Client: My target is a DUF7660 domain-containing protein from Pseudomonadota, and my binder is an antibody Fv.

Target: MSFERVRDIQTKEDLADFVGEFREGLVLNPNDWENPDLERFLAAMEAWIRSIDMYAKNSGDNEVISPSWSTFAKILCASKVYE

Starting design: VH: EVQLQQSGPELVQPGASVKISCKTSGYTGKYYVIHWVKQSHGKSLEWIGGIFVRDGKASYKQSFKDKATLTVDKSSSTAYMELNSLTSEDSAVYYCATNFLAYWGQGTLVTVSA VL: DILLTQSPAILSVSPGERVSFSCRASQSSSRALHWFQQRINGSPRLLIEYRGILASGIPSRFSGSGSGTDFTLTINSVESEDIADYYCQQADRSDYTFGSGTKLEIK

Modelled complex:
């Protein structure tokens, strides 16, 4: 999975704008979502967060281990598609 | 505040194409969708489609898939809608809007001469 | 597809009266329902978000309510500037759907 859409997020305002676009994506492109309902989305979120060290190791993206607005956006993106 | 400025009115012949523009100001990033909405004289609003500015991915209402093409120029923050094979049924005011339809352009009148 | 049916097509009221606009969805939904105003020669203007939240700059005489399939926009005391068409709108299933509209006339 790719986080190119969210790597420029630095502020809470950036994150809010992204979440707005992300919500529109659920309406416009629901077939792109593996986890389109709340329970599945939250389950995917939990599973990905518990595996985040393995993701960091495999991708070289070590910033996801630290809390940041960009990390939160990456968690949201992963929750959409993570199985 | 977000503002949307549309190109001016168009008078076109049947069978031609037209491309109308929508320039966005007041956003600092690229995390938004530009929607296009048709309003024929005396009728309700019809959503045409939307385009994600960041990646240029467009989604269309099924009835407009063969009529409209949405594009975006990220460097100028300008979205475009091209309408092809125009008929009198395409005469309408066309709006762009963003942020779940919270902000609207002024409208572009397209008149297809009989 | 969700159909949004607005009734009546025309409301005619006197200044200062309370008026209510009806919007009925063809399916029950937890989805956001919004209300728009469109004056003659104007662009649509967002009035109400998420059934009952006033949009920025909208006078408090406007309110929204409802759930399930039945939604209402209310103007507590109609003013002459409220002459317009009113639309409900819902986003669902790769579509933004507008209601048929209700024209408000004063008199």
């Amino acid at each position: 999975m790719s986080f190119e859409r969210v790597r420029d997020i630095q502020t809470k305002e950036d994150l809010a704008d992204f979440v707005g676009e992300f919500r529109e994506g659920l309406v416009l492109n629901p077939n792109d979502w593996e986890n389109p309902d709340l329970e599945r989305f939250l389950a995917a979120m939990e599973a990905w967060i518990r595996s985040i060290d393995m993701y960091a190791k495999n991708s070289g993206d070590n910033e996801v281990i630290s809390p940041s607005w960009s990390t939160f956006a990456k968690i949201l993106c992963a929750s959409k598609v993570y199985e | 505040e977000v503002q949307l400025q549309q190109s001016g009115p168009e008078l076109v012949q049947p069978g031609a194409s037209v491309k109308i523009s929508c320039k966005t100001s007041g956003y600092t990033g690229k995390y938004y969708v530009i929607h296009w909405v048709k309003q024929s004289h005396g009728k309700s609003l019809e959503w045409i489609g939307g385009i994600f500015v960041r990646d240029g991915k467009a989604s269309y209402k099924q009835s407009f898939k063969d009529k409209a093409t949405l594009t975006v120029d990220k460097s100028s923050s300008t979205a475009y809608m091209e309408l092809n094979s125009l008929t009198s049924e395409d005469s309408a005011v066309y709006y762009c809007a963003t942020n779940f339809l919270a902000y609207w352009g002024q409208g572009t009148l397209v008149t297809v001469s009989a | 597809d969700i159909l949004l049916t607005q009734s009546p097509a025309i409301l005619s009221v006197s200044p200062g009266e309370r008026v209510s606009f009806s919007c009925r969805a063809s399916q029950s939904s937890s989805r956001a329902l919004h209300w728009f105003q469109q004056r003659i020669n104007g662009s649509p203007r967002l009035l109400i978000e998420y059934r009952g939240i006033l949009a920025s700059g909208i006078p408090s005489r406007f309110s929204g309510s409802g759930s399930g399939t039945d939604f209402t926009l209310t103007i507590n005391s109609v003013e002459s500037e409220d002459i317009a068409d009113y639309y409900c709108q819902q986003a669902d299933r790769s579509d933004y759907t507008f209601g048929s509209g209700t024209k408000l006339e004063i008199k």

How does it sit?

Consultant: It covers a largely helical surface that mixes acidic and hydrophobic side chains. Every structure and binding effect we discuss is computed, not measured. Numbering is sequential along each chain; antibody residues are marked heavy or light, and the rest are the target's.

Heavy Tyr31 lies against Ile9, Asp17, Phe18 and Glu21 and hydrogen-bonds to the Arg5 backbone. Heavy Val33 and heavy Phe100 touch Glu24, which takes hydrogen bonds from heavy His35 and light Tyr96. Heavy Trp47, heavy Phe52 and light Tyr96 gather around Leu28. Salt bridges join heavy Arg54 to Asp8 and heavy Lys57 to Asp32.

Client: What happens in the first trial, heavy Y31G+H35F?

Consultant: It ranks far worse, and no reliable pose emerges. Glycine removes the ring lying against Ile9 and Phe18, while phenylalanine cannot replace histidine's hydrogen bond to Glu24. Either loss could be responsible.

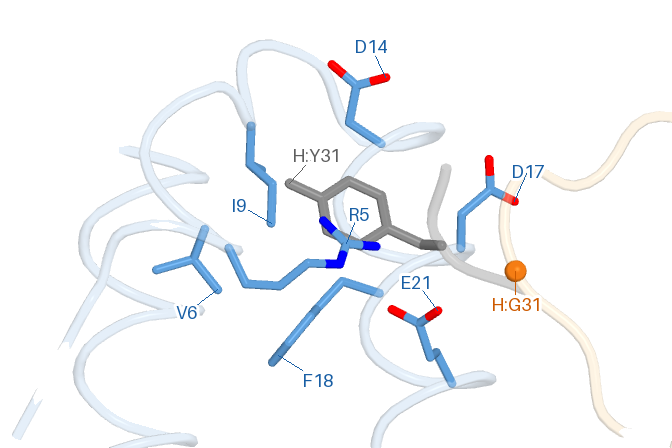
Heavy Y31G near target Ile9, Phe18 and Glu21, with the old side chain gray, the new residue orange and the target blue. Dashes in these pictures mark polar contacts in a single prediction; the text follows the consensus of the predictions, so the two can differ.

Client: And heavy V33H?

Consultant: Predicted affinity decreases sharply. The model cannot place this variant with confidence, but valine sits directly against Glu24, so a larger, polar ring probably crowds that spot.

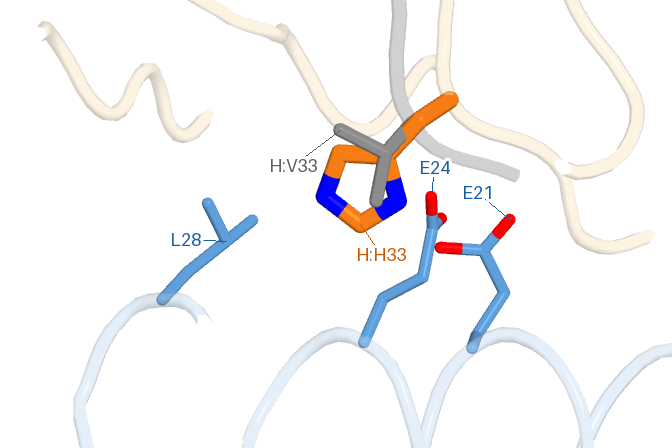
Heavy V33H beside target Glu21, Glu24 and Leu28.

Client: What about heavy Y31G+F52Y+R54H+S59L?

Consultant: By the model, it is much less likely to bind, with no dependable pose. The heavy Tyr31 ring goes again, along with the side chains that bond to Asp8 and Asn29, and heavy Phe52 gains a hydroxyl. Their effects cannot be separated.

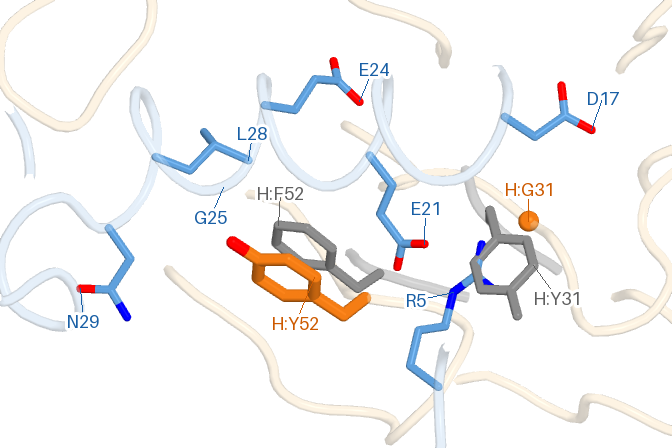
Heavy Y31G+F52Y with target Asp17, Glu21, Gly25 and Leu28.

Client: How does heavy R54S fare?

Consultant: It ranks better and becomes the current lead. Arginine's Asp8 salt bridge and its hydrogen bonds to the Glu4 and Arg5 backbone disappear. Serine still touches Arg5 and bonds to Glu21 through both hydroxyl and backbone. Heavy Val33 now reaches Glu21, and heavy Phe52 reaches Glu24, suggesting that a small polar residue lets the loops settle closer.

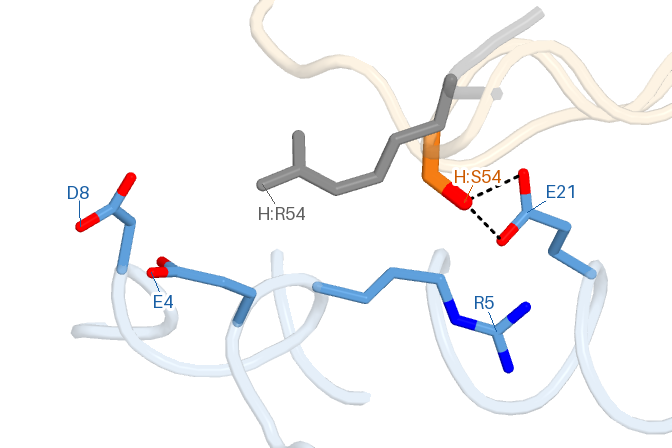
Heavy R54S among target Glu4, Arg5, Asp8 and Glu21.

Client: What does light A91S do?

Consultant: The ranking is essentially unchanged, so it is not kept. Both side chains only graze Val27, and the hydroxyl finds no target partner.

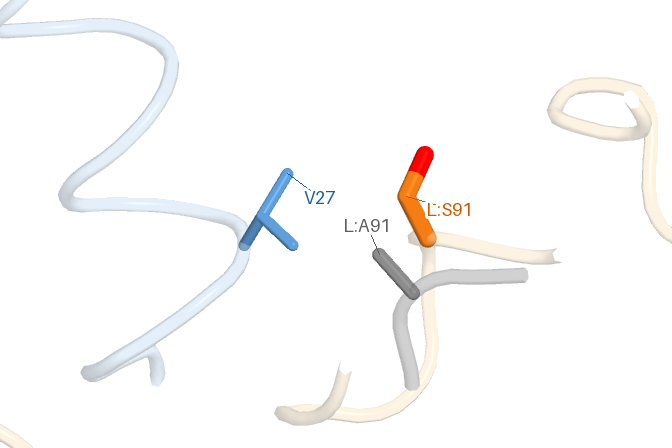
Light A91S beside target Val27.

Client: And heavy N99L+F100G with light A91S+S94G?

Consultant: Predicted affinity decreases. Heavy Gly100 gives up the ring's packing against Arg23 and Glu24, plus a backbone hydrogen bond to Glu24, and heavy Leu99 makes no lasting contact. Light Gly94 keeps the backbone bond to Val27 but loses the one to Leu28. The missing ring is a plausible cause, though it is not isolated.

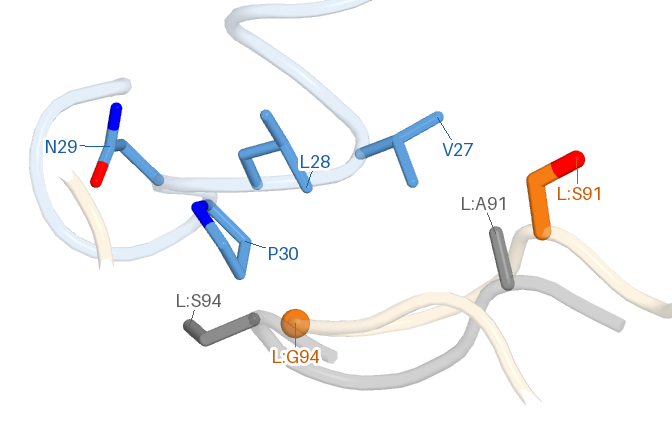
Light A91S+S94G near target Val27 and Leu28.

Client: What of heavy V53L+S54A+F100M with light D95S?

Consultant: That ranks worse than the current lead. Heavy Ala54 loses the hydrogen bonds to Glu21, and heavy Met100 still lies against Arg23 and Glu24 but lacks the backbone bond. The other positions are marginal contacts at most, so I suspect the lost hydrogen bonds.

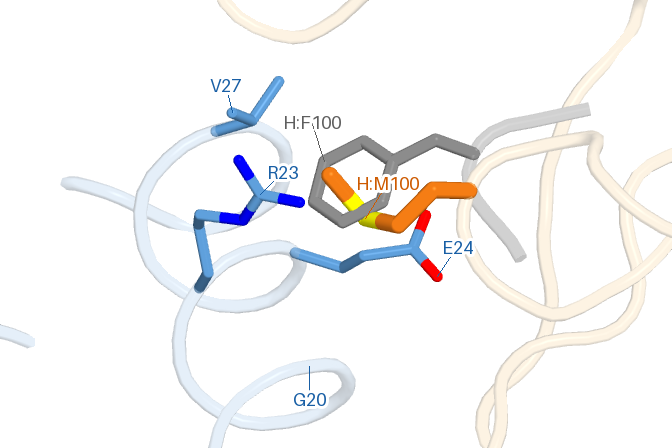
Heavy F100M with target Arg23 and Glu24.

Client: And light S94G alone?

Consultant: Predicted affinity holds about level, and the current lead stays. Serine's bond to the Leu28 backbone appears dispensable, and the Val27 backbone bond needs no side chain. With light A91S also neutral alone, the earlier setback points toward heavy N99L+F100G.

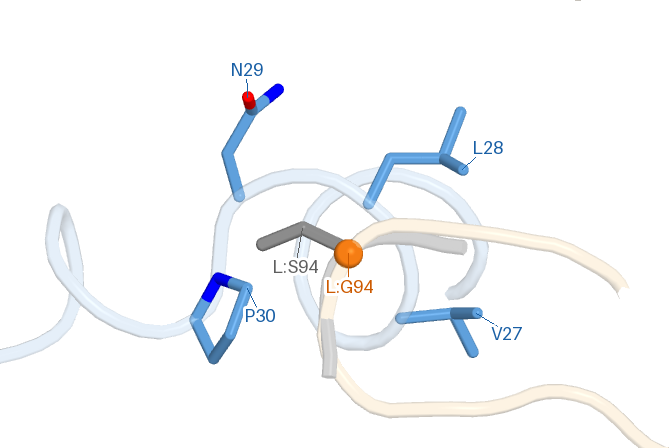
Light S94G beside target Val27 and Leu28.

Client: How about heavy S54A+F100W?

Consultant: The model finds it less likely to bind. Tryptophan extends the packing to Val27, but the backbone bond to Glu24 goes. Glu21 also loses its hydrogen bonds to heavy position 54 and heavy Tyr32. Extra hydrophobic contact apparently does not repay those polar losses.

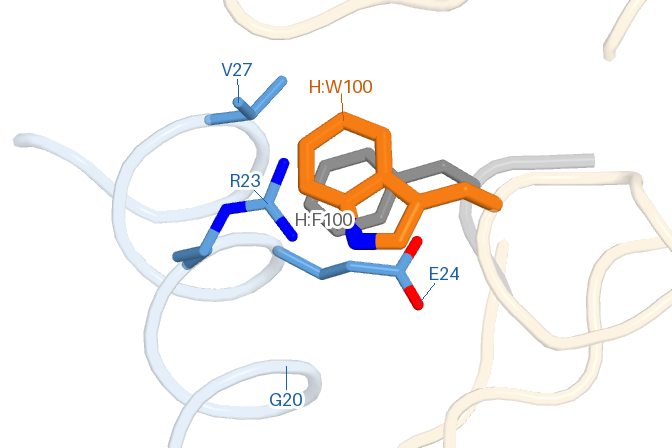
Heavy F100W with target Arg23, Glu24 and Val27.

Client: What does the heavy S54T trial show?

Consultant: It ranks worse. Threonine keeps a side-chain hydrogen bond to Glu21 but loses the backbone bond and the Arg5 contact. A hydroxyl alone seems insufficient, and the added methyl may prevent serine's close fit.

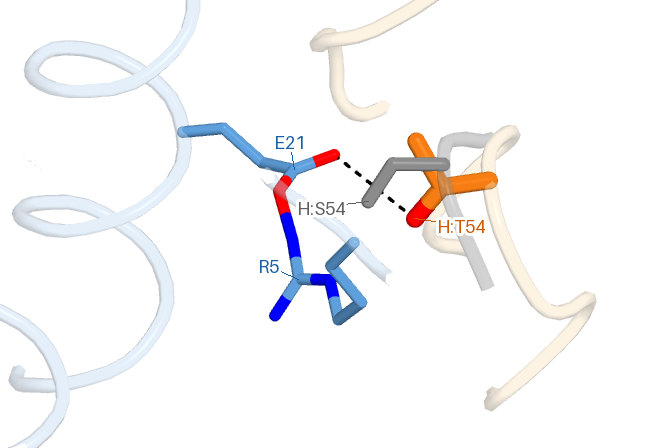
Heavy S54T beside target Arg5 and Glu21.

Client: And heavy Y27E+K30R+F52K with light R31L?

Consultant: Predicted affinity decreases here. Heavy Arg30 gains salt bridges to Asp8 and Asp14, but heavy Lys52 abandons the ring's contacts with Glu24, Gly25 and Leu28 and brings positive charge near Arg5 and Lys80. Heavy Glu27 loses touch with Asp17, and light Leu31 has no stable contact. Lost packing and repulsion probably outweigh the new bridges.

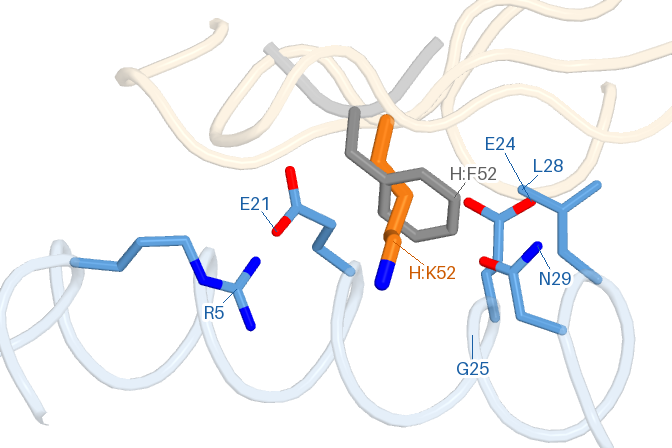
Heavy F52K among target Arg5, Glu21, Gly25 and Leu28.

Client: What about heavy A58T+N99K+F100R with light D92S?

Consultant: Predicted affinity increases, making this the current lead. Heavy Lys99 forms a salt bridge with Asp17, where asparagine merely brushed Glu24. Heavy Arg100 retains packing against Glu24, adds a salt bridge to it and bonds to the Gly20 backbone, despite the like charge of nearby Arg23. Heavy Thr58 and light Ser92 make only glancing contacts. Pairing with the acidic helix is the likeliest explanation, though no substitution is tested alone.

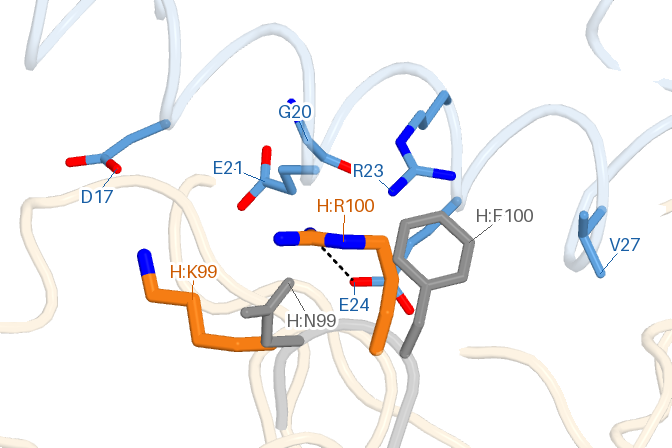
Heavy N99K+F100R with target Asp17, Gly20, Arg23 and Glu24.

Client: And heavy V33R+K57H with light S94F+Y96N?

Consultant: It ranks far worse, leaving no trustworthy pose. Heavy position 33 again takes a bulky residue, histidine is a poor replacement for the lysine paired with Asp32, and the light chain loses the tyrosine meeting Glu24 and Leu28. Light Phe94 also adds bulk near Val27. Any of these could contribute.

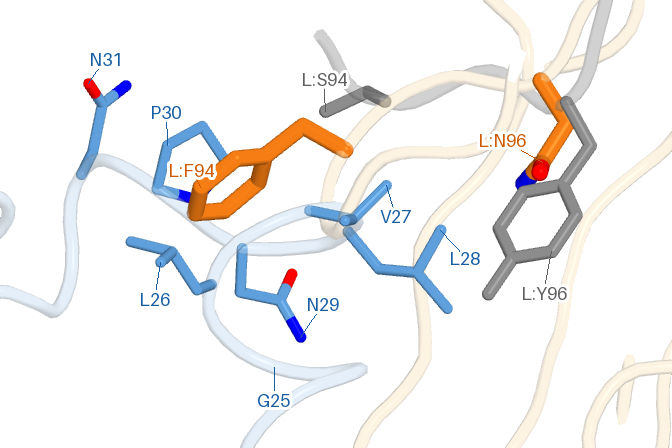
Light S94F+Y96N, laid onto the earlier design's pose, near target Val27 and Leu28.

Client: How does heavy Y27H with light A91I do?

Consultant: It ranks about the same and is not carried forward. Heavy His27 drops tyrosine's hydrogen bond to Asp17, while light Ile91 rests against Val27 as alanine does. Both positions may be tolerant, or their effects may cancel.

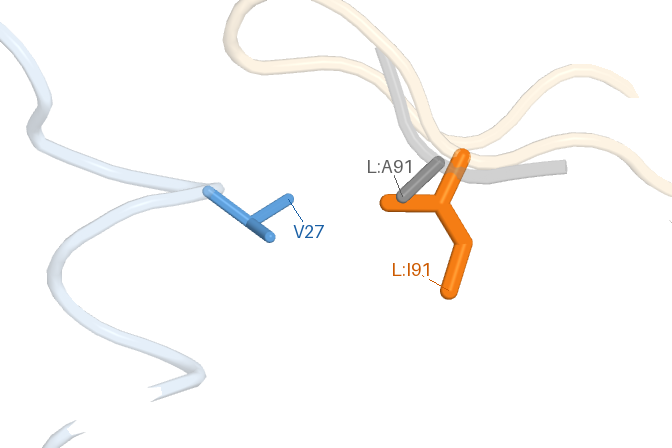
Light A91I beside target Val27.

Client: And light R93Q+D95P?

Consultant: By the model, it is more likely to bind, and it becomes the current lead. Light Gln93 only skims Val27, giving up arginine's contacts with Pro30 and Asn31. Light Pro95 loses aspartate's faint touch on Val27 and Leu28, while light Ser94 trades its Val27 backbone bond for packing against Leu28. These contacts do not explain the gain; proline might stiffen the loop.

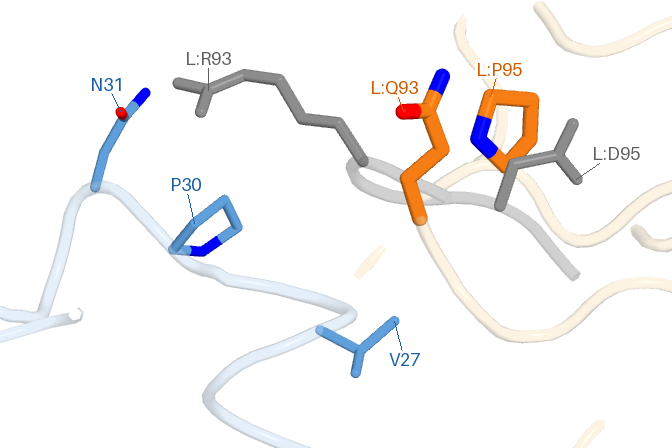
Light R93Q+D95P near target Val27, Pro30 and Asn31.

Client: Which design is best overall?

Consultant: That one, carrying heavy R54S+A58T+N99K+F100R and light D92S+R93Q+D95P. It ranks far better than the start, with a confidently predicted interface.

Final design: VH: EVQLQQSGPELVQPGASVKISCKTSGYTGKYYVIHWVKQSHGKSLEWIGGIFVSDGKTSYKQSFKDKATLTVDKSSSTAYMELNSLTSEDSAVYYCATKRLAYWGQGTLVTVSA VL: DILLTQSPAILSVSPGERVSFSCRASQSSSRALHWFQQRINGSPRLLIEYRGILASGIPSRFSGSGSGTDFTLTINSVESEDIADYYCQQASQSPYTFGSGTKLEIK

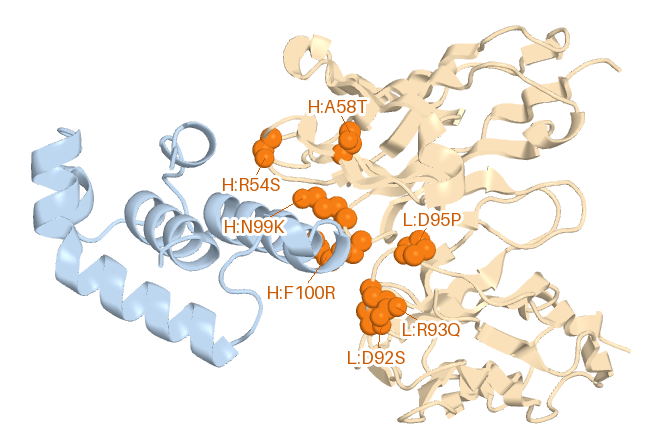
The final complex, with the target pale blue, the binder pale orange and side chains that differ from the start as orange spheres.

Client: So what does this target want from a binder?

Consultant: The predictions favor aromatic rings on its hydrophobic patches: heavy Tyr31 at Ile9 and Phe18, and heavy Trp47, heavy Phe52 and light Tyr96 around Leu28. They favor polar partners for its acids: heavy Ser54 for Glu21, heavy His35 and heavy Arg100 for Glu24, heavy Lys99 for Asp17, and heavy Lys57 for Asp32. Light Gln93 and light Pro95 are favored as a pair, while light positions 91 and 94 tolerate modest changes.

They argue against enlarging heavy Val33, replacing heavy Ser54 even with threonine, or stripping the rings from heavy positions 31 and 52, though those rings change only in combinations. Positive charge appears useful where it reaches a carboxylate and preserves the packing around it.